The target is an N-acetylmuramoyl-L-alanine amidase from Bacteroidales, possibly a single domain of it, and the starting design is a 66-residue minibinder with three helices.

Target: MTYDNISSQYQNYRRIALIVVHCSATRADRSFPVEALRRCHVQERGFADIGYHFYITRDGITHVCRPIDHIGAHARCFNDHSIGVCYEGGLDEQGQPADTRTMEQKIALIALLRQLRLDYPEARIAGHNELSTNVHKACPCFKASREYKDL

Starting design: QGTKFIKAFNAGSPAQKKFRKKAKKAIKKSGNEDDIKALIKIVVPVLEKFIKKLEKEEKKKKKKKK

Computed backbone of the complex, before any changes:
Amino acid sequence: MTYDNISSQYQNYRRIALIVVHCSATRADRSFPVEALRRCHVQERGFADIGYHFYITRDGITHVCRPIDHIGAHARCFNDHSIGVCYEGGLDEQGQPADTRTMEQKIALIALLRQLRLDYPEARIAGHNELSTNVHKACPCFKASREYKDL
Amino acid sequence: QGTKFIKAFNAGSPAQKKFRKKAKKAIKKSGNEDDIKALIKIVVPVLEKFIKKLEKEEKKKKKKKK
Repeated sequence: MTYDNISSQYQNYRRIALIVVHCSATRADRSFPVEALRRCHVQERGFADIGYHFYITRDGITHVCRPIDHIGAHARCFNDHSIGVCYEGGLDEQGQPADTRTMEQKIALIALLRQLRLDYPEARIAGHNELSTNVHKACPCFKASREYKDL
Repeated sequence: QGTKFIKAFNAGSPAQKKFRKKAKKAIKKSGNEDDIKALIKIVVPVLEKFIKKLEKEEKKKKKKKK
């Protein structure tokens, strides 16, 4: 295998310094399954794949999306050195930003983030709204760096 | 490469379902459903025990393939 067989879009090795937590910004009383997320990102926004590496549906199932060694499309200016983790929800029944995490999603987030921290011990956990380019956003509707600081 | 144990938690896997049930049961038994620090203290040990179980099962499968 020559070096030319490796796509410039795909890094065989990339340094992960950040784990970014997102919500899908969808209503908690409605379903937004993986296939709808894929349609939104690929067909409507023109991404090559779902922009997140992981998506956690309201039932607490963790879906592996974009491969970890591929650069994501989830946090402008941070994609090349981060992993994107998204939970389904983030809007209440009136469409307002809210922490809509189910107990199942809280369990899944803790488990996934703990494992990612063990595999990437230099990676800090932050919410999308805690990145310098996104400080006025509600996503993920809680302060992830504070909540997960001991993982 | 990446988190080797995340592969065991692929969508729809029996392992993922078993872990969720055990974690939920431990949380209900504790009575600390609303405190995120309490949730982490409950969930992390359940996760560690479950991962050790998966590692044992993987080793058994490799020995049976010889």

All structures are modelled, and every statement about binding is a prediction from scoring the modelled interface, not a measurement.

The binder lies mainly along the target helix running from Met103 to Asp119. In the binder's second helix, Phe19, Ala23 and Ile27 gather around target Ile107, while Lys24 forms a salt bridge with target Glu104. In its third, Leu39, Ile40, Val43 and Leu47 cover a strip that includes target Met103, Ile110 and Ala111. In its first, Phe5 and Ile6 reach target Gln115 and Phe54, respectively.

Each candidate is made from the template, the best design so far, and its substitutions carry forward only if predicted binding improves.

## Candidate 1: Q1N and I36H

Binder Gln1 has no stable target contact, and Ile36 rests against target Glu147. With both replaced, predicted binding is unchanged. His36 keeps that contact and Asn1 only grazes target Tyr120, while binder Ile51 leaves target Gln115.

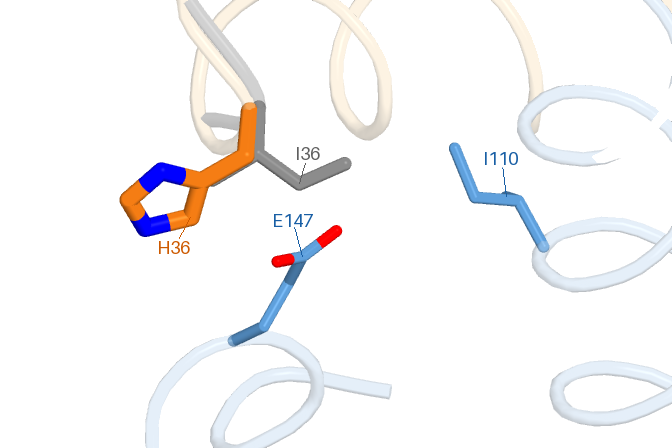
I36H beside target Ile110 and Glu147, with the old side chain gray, the new one orange and target residues blue. These views use one predicted model apiece and draw its polar contacts as dashes; a bond that most other predictions lack is treated as absent in the text.

## Candidate 2: R20L

Arg20, in the binder's second helix, only brushes target Asp59, Gly60 and Ile61. Leucine brings a predicted gain, and this candidate becomes the template. Leu20 settles against target Gly60, Glu104 and Ile107, although binder Ile51 loses target Gln115. A compact nonpolar side chain probably extends the hydrophobic cluster around target Ile107 better than flexible, charged arginine can.

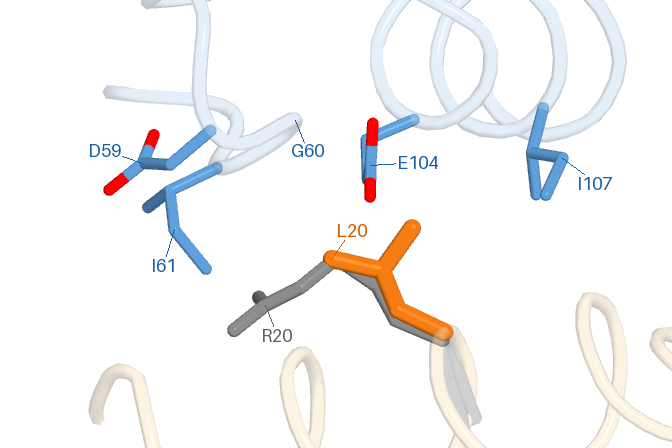
R20L among target Asp59, Gly60, Ile61, Glu104 and Ile107.

## Candidate 3: A23L and L39R

Binder Ala23 sits against target Ile107, and Leu39 against target Met103 and Lys106. The pair is inferior by the score. Both positions keep their partners, and Arg39 adds a salt bridge to target Glu147 but lies near the positive target residues Arg101 and Lys106. Binder Phe19 also loses target Ile107. Charge repulsion, crowding by Leu23 or both may be responsible.

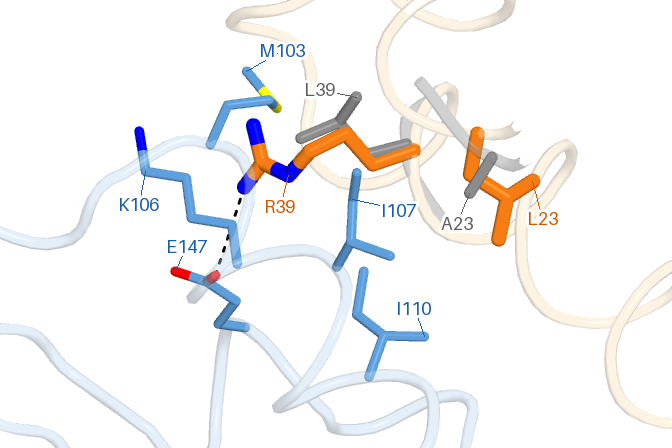
L39R and A23L with target Met103, Lys106, Ile107, Ile110 and Glu147.

## Candidate 4: I36P

Ile36, early in the binder's third helix, contacts target Glu147. Proline leaves predicted binding about the same. The contact persists, and proline is probably tolerated because a helix's first turn has little need of the backbone hydrogen bond it cannot donate.

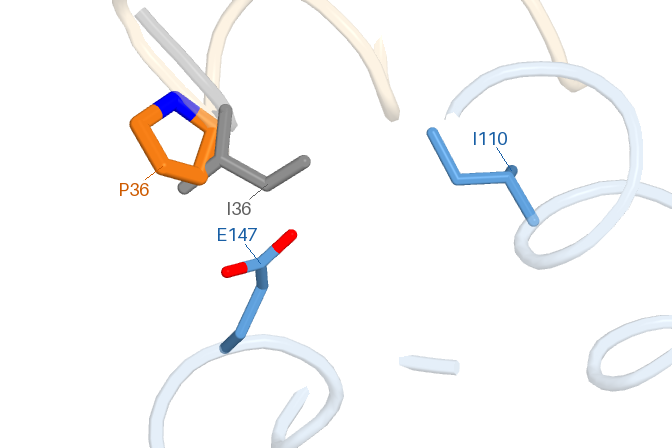
I36P near target Ile110 and Glu147.

## Candidate 5: Q16Y and K17F

Binder Gln16 lies against target Ile61 and Thr62 and hydrogen-bonds to the latter's backbone, while Lys17 skims target Ile61. The result is a large predicted loss. The binder can no longer be placed reliably, so its new contacts are unknown. Aromatic bulk may crowd this part of the interface, but neither substitution can be singled out.

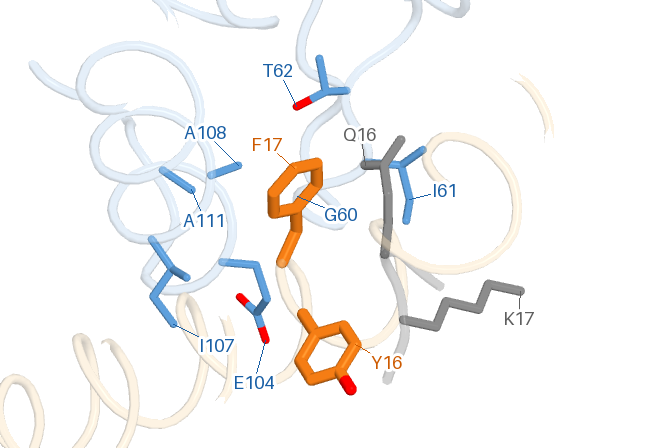
Q16Y and K17F laid onto the template's pose, near target Gly60, Ile61, Thr62 and Ile107.

## Candidate 6: Q16A and I36P

Binder Gln16 meets target Ile61 and Thr62, and Ile36 meets target Glu147. Predicted binding holds steady. Pro36 retains its partner, whereas Ala16 has no lasting contact. A new backbone hydrogen bond between binder Ala11 and target Thr62 may compensate.

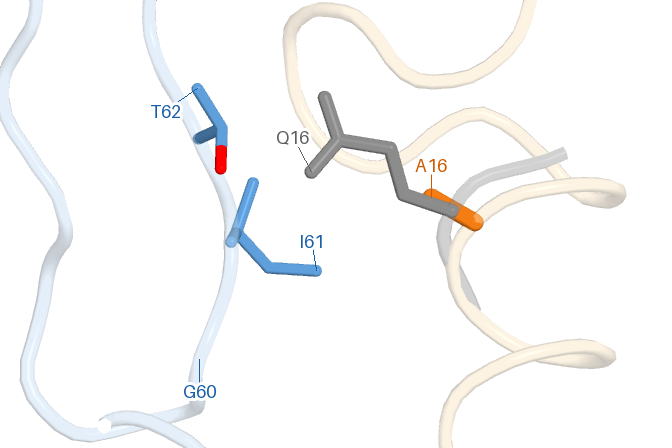
Q16A beside target Gly60, Ile61 and Thr62.

## Candidate 7: Q1S

In the template, binder Gln1 makes marginal contact with target Asp119. Serine yields neither a predicted gain nor a loss. It finds no stable partner, suggesting that the tip of the chain contributes little.

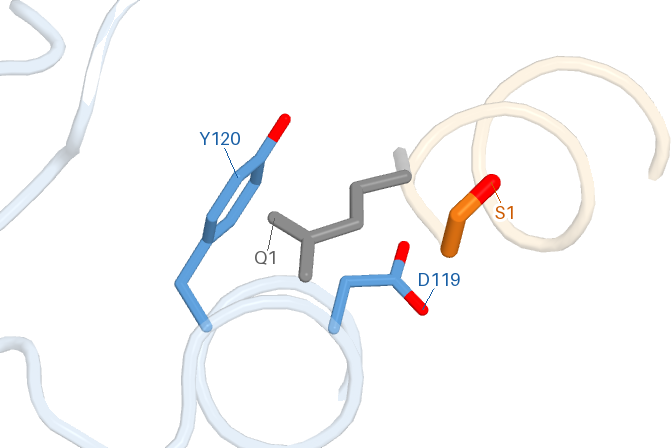
Q1S with target Asp119 and Tyr120.

## Candidate 8: L47F

Binder Leu47 covers target Ala111, Arg114 and Gln115. The candidate is level with the template by the score. Phe47 keeps target Ala111 and Gln115 but not Arg114, so the ring appears to fit without adding useful packing.

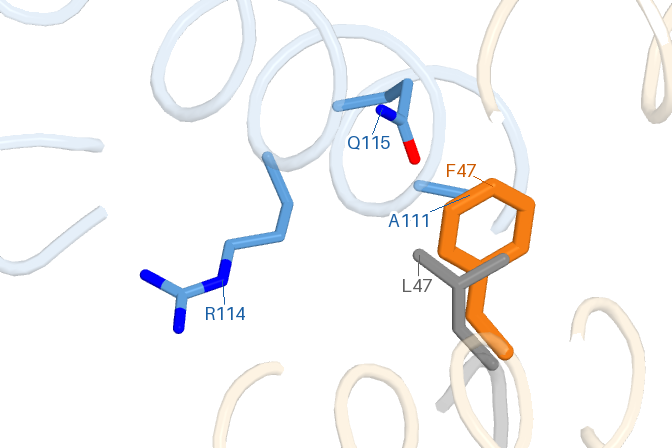
L47F against target Ala111, Arg114 and Gln115.

## Candidate 9: E33Y

Glu33, in the loop before the binder's third helix, just reaches target Met103. Predicted binding is unchanged. Tyrosine makes equally faint contact, probably sitting too far out to bury its ring.

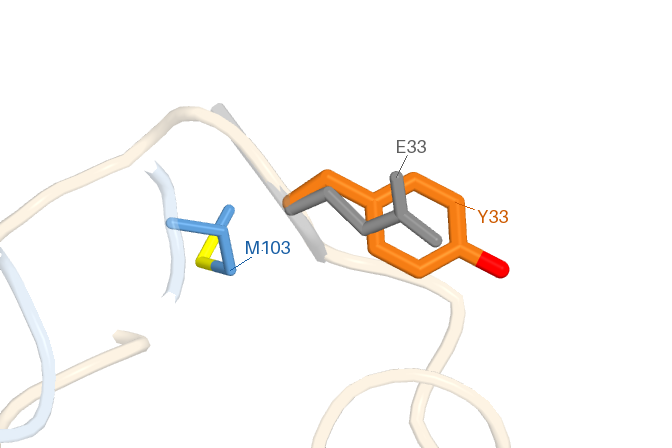
E33Y near target Met103.

## Candidate 10: G2T

Binder Gly2 lightly touches target Asp119. Threonine makes no appreciable difference to predicted binding. It does lie against that aspartate and hydrogen-bond to it, but an exposed bond may do little more than replace one with water.

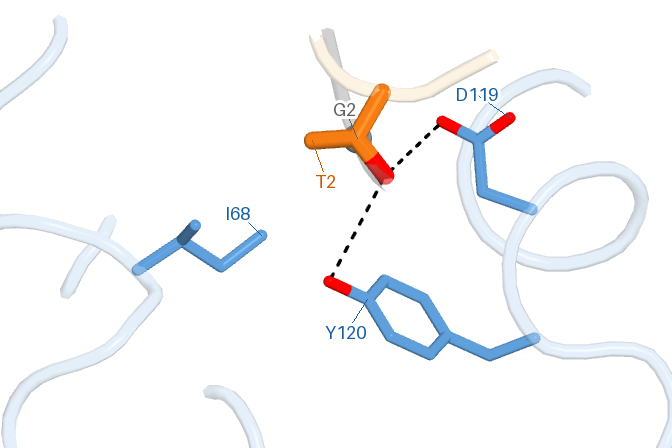
G2T with target Ile68, Asp119 and Tyr120.

## Candidate 11: E33K and P45K

Binder Glu33 grazes target Met103, and Pro45 has no regular partner on the target. The two lysines leave predicted binding where it was. Lys33 remains marginal and Lys45 stays clear of the target, which likely explains why the charge changes matter so little.

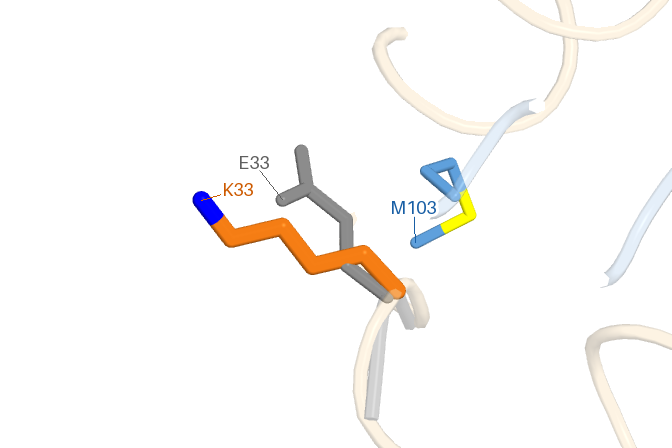
E33K near target Met103.

## Candidate 12: E48D

Binder Glu48 forms a salt bridge with target Arg114. By the score, aspartate is equivalent. The bridge survives the shortening, perhaps because the long arginine can adjust to either acid.

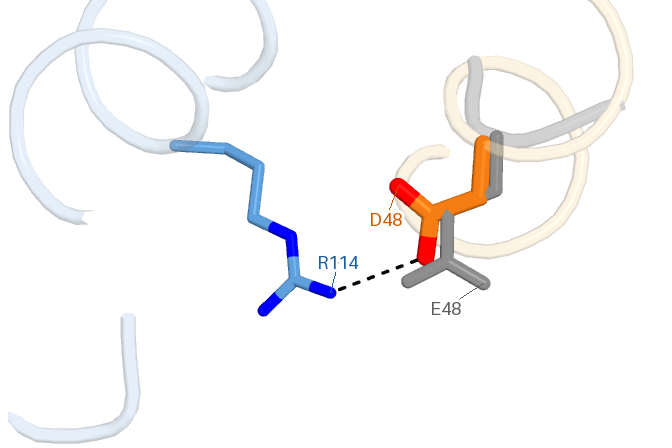
E48D opposite target Arg114.

## Candidate 13: F5W and L47W

Binder Phe5 contacts target Phe54, Leu112 and Gln115, while Leu47 contacts target Ala111, Arg114 and Gln115. Predicted binding is essentially unchanged. Trp5 adds target Leu116 and a hydrogen bond to target Asp119, while Trp47 hydrogen-bonds to target Gln115 but gives up target Arg114. The contacts do not explain why this broader coverage brings no benefit.

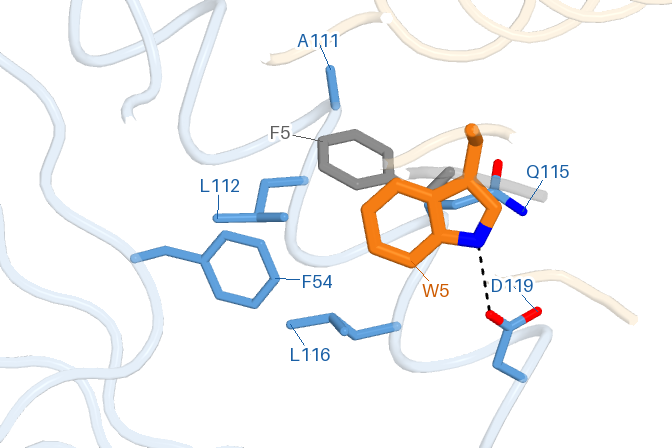
F5W among target Phe54, Leu112, Gln115, Leu116 and Asp119.

## Candidate 14: T3N

Binder Thr3 brushes target Asp4 and Asp119. With asparagine, the candidate matches the template by the score. Asn3 retains only a faint contact with target Asp119, consistent with a peripheral position.

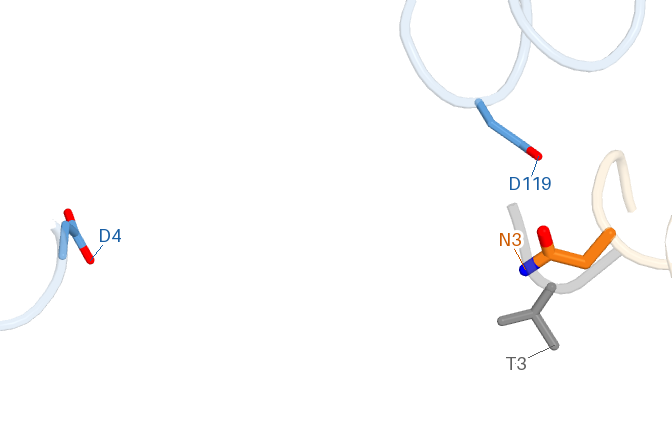
T3N near target Asp4 and Asp119.

## Candidate 15: A23W

Binder Ala23 presents its methyl group to target Ile107. Tryptophan sharply reduces predicted binding. No dependable bound arrangement emerges, probably because the helices approach too closely to admit an indole ring. That reading also fits the loss in the candidate containing A23L.

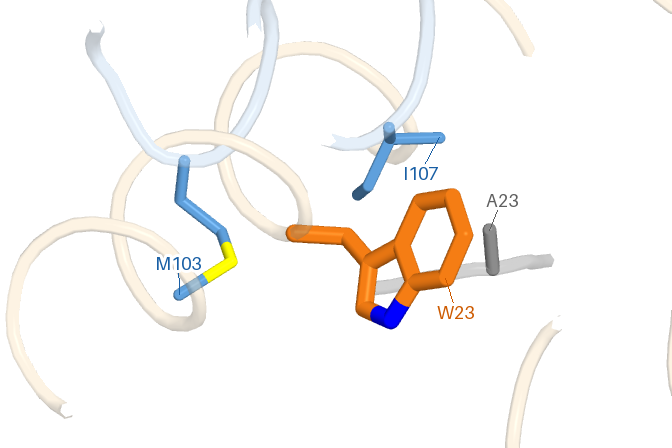
A23W laid onto the template's pose, beside target Met103 and Ile107.

## Candidate 16: Q16G and P45K

Binder Gln16 engages target Ile61 and Thr62, whereas Pro45 lacks a stable contact. Predicted binding stays about level. Neither new residue holds onto the target, and binder Leu20 loses target Gly60. As with Ala16, a backbone hydrogen bond forms between binder Ala11 and target Thr62, possibly offsetting the lost contacts.

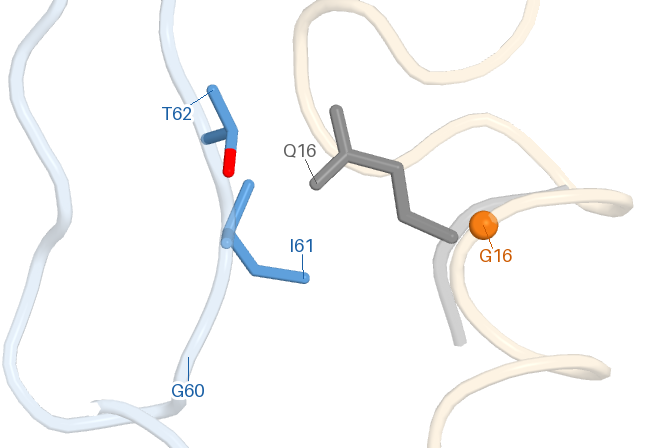
Q16G beside target Gly60, Ile61 and Thr62.

## Candidate 17: S13M

Ser13, at the start of the binder's second helix, skims target Ile61. Methionine has no clear effect on predicted binding. It rests more fully on that isoleucine, but this edge contact may be too exposed to repay the cost of ordering a flexible side chain.

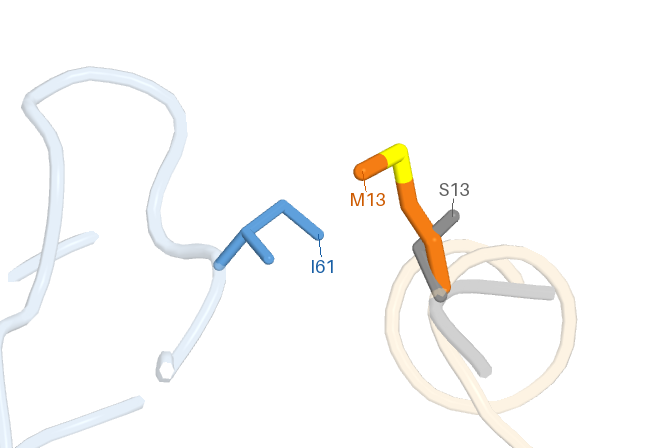
S13M next to target Ile61.

## Candidate 18: G2H and I36N

Binder Gly2 just reaches target Asp119, and Ile36 leans on target Glu147. The pair is neutral by the score. His2 grazes target Ile68, while Asn36 keeps target Glu147 and hydrogen-bonds to target Lys106. Binder position 36 seems to accept varied chemistry, as might be expected beside flexible, charged neighbours.

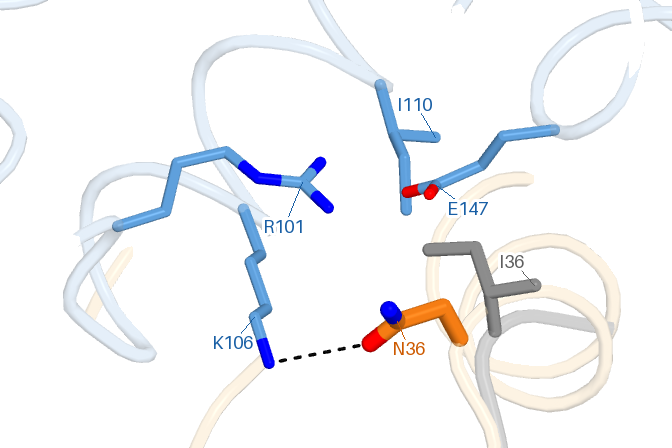
I36N with target Arg101, Lys106, Ile110 and Glu147.

## Candidate 19: G2T and N10G

Binder Gly2 and Asn10 flank the first helix and lightly touch target Asp119 and Val64, respectively. Predicted binding is improved, and both substitutions enter the template. Neither new residue makes a stable target contact, but binder Thr3 now meets target Ile68, and binder Lys4 meets target Leu118 and Asp119. Since G2T alone is neutral, the gain appears to need N10G, either alone or together with Thr2. Glycine may let the loop bend so that the first helix sits more favorably.

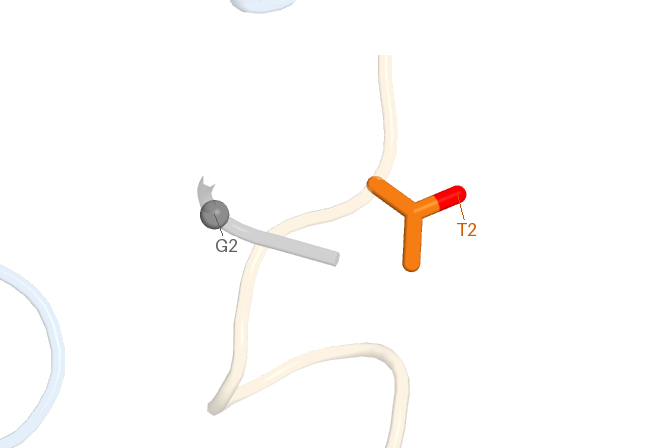
G2T with the old binder laid onto the new pose, where no target residue is near enough to be drawn.

## The final design and what the target favors

The best design overall is candidate 19, which carries G2T, N10G and R20L. It is superior to the starting design by the score, and its interface is modelled with confidence.

Final design: QTTKFIKAFGAGSPAQKKFLKKAKKAIKKSGNEDDIKALIKIVVPVLEKFIKKLEKEEKKKKKKKK

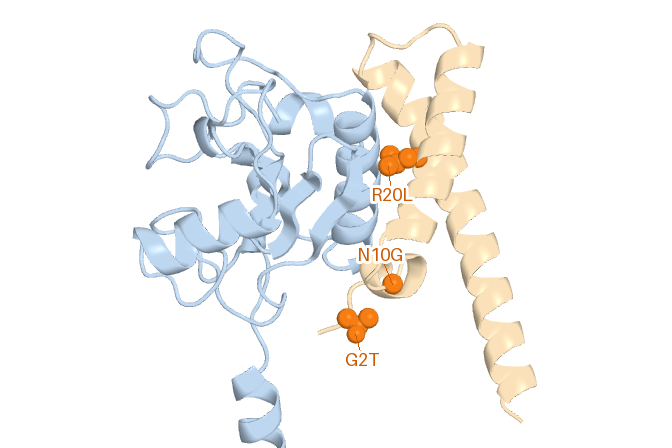
The final complex, with the target pale blue, the binder pale orange and side chains that differ from the start as orange spheres.

The predictions favor a close-fitting hydrophobic face over target Met103, Ile107, Ile110 and Ala111, supplied by binder Phe19, Leu20, Ala23, Ile27, Leu39, Ile40, Val43 and Leu47. Within that face, they prefer leucine to arginine at position 20 and a small side chain at 23, while 47 also accepts aromatic rings. Nearby, binder position 5 takes phenylalanine or tryptophan against target Leu112 and Gln115. Binder Lys24 and either acid at 48 complement target Glu104 and Arg114, and glycine at binder position 10 is favored, at least alongside Thr2.

The predictions argue against tryptophan at binder position 23, paired aromatics at 16 and 17, and Leu23 combined with Arg39 near the target's positive charges. Extra contacts and hydrogen bonds at the rim are generally tolerated, but they do not reliably improve predicted binding.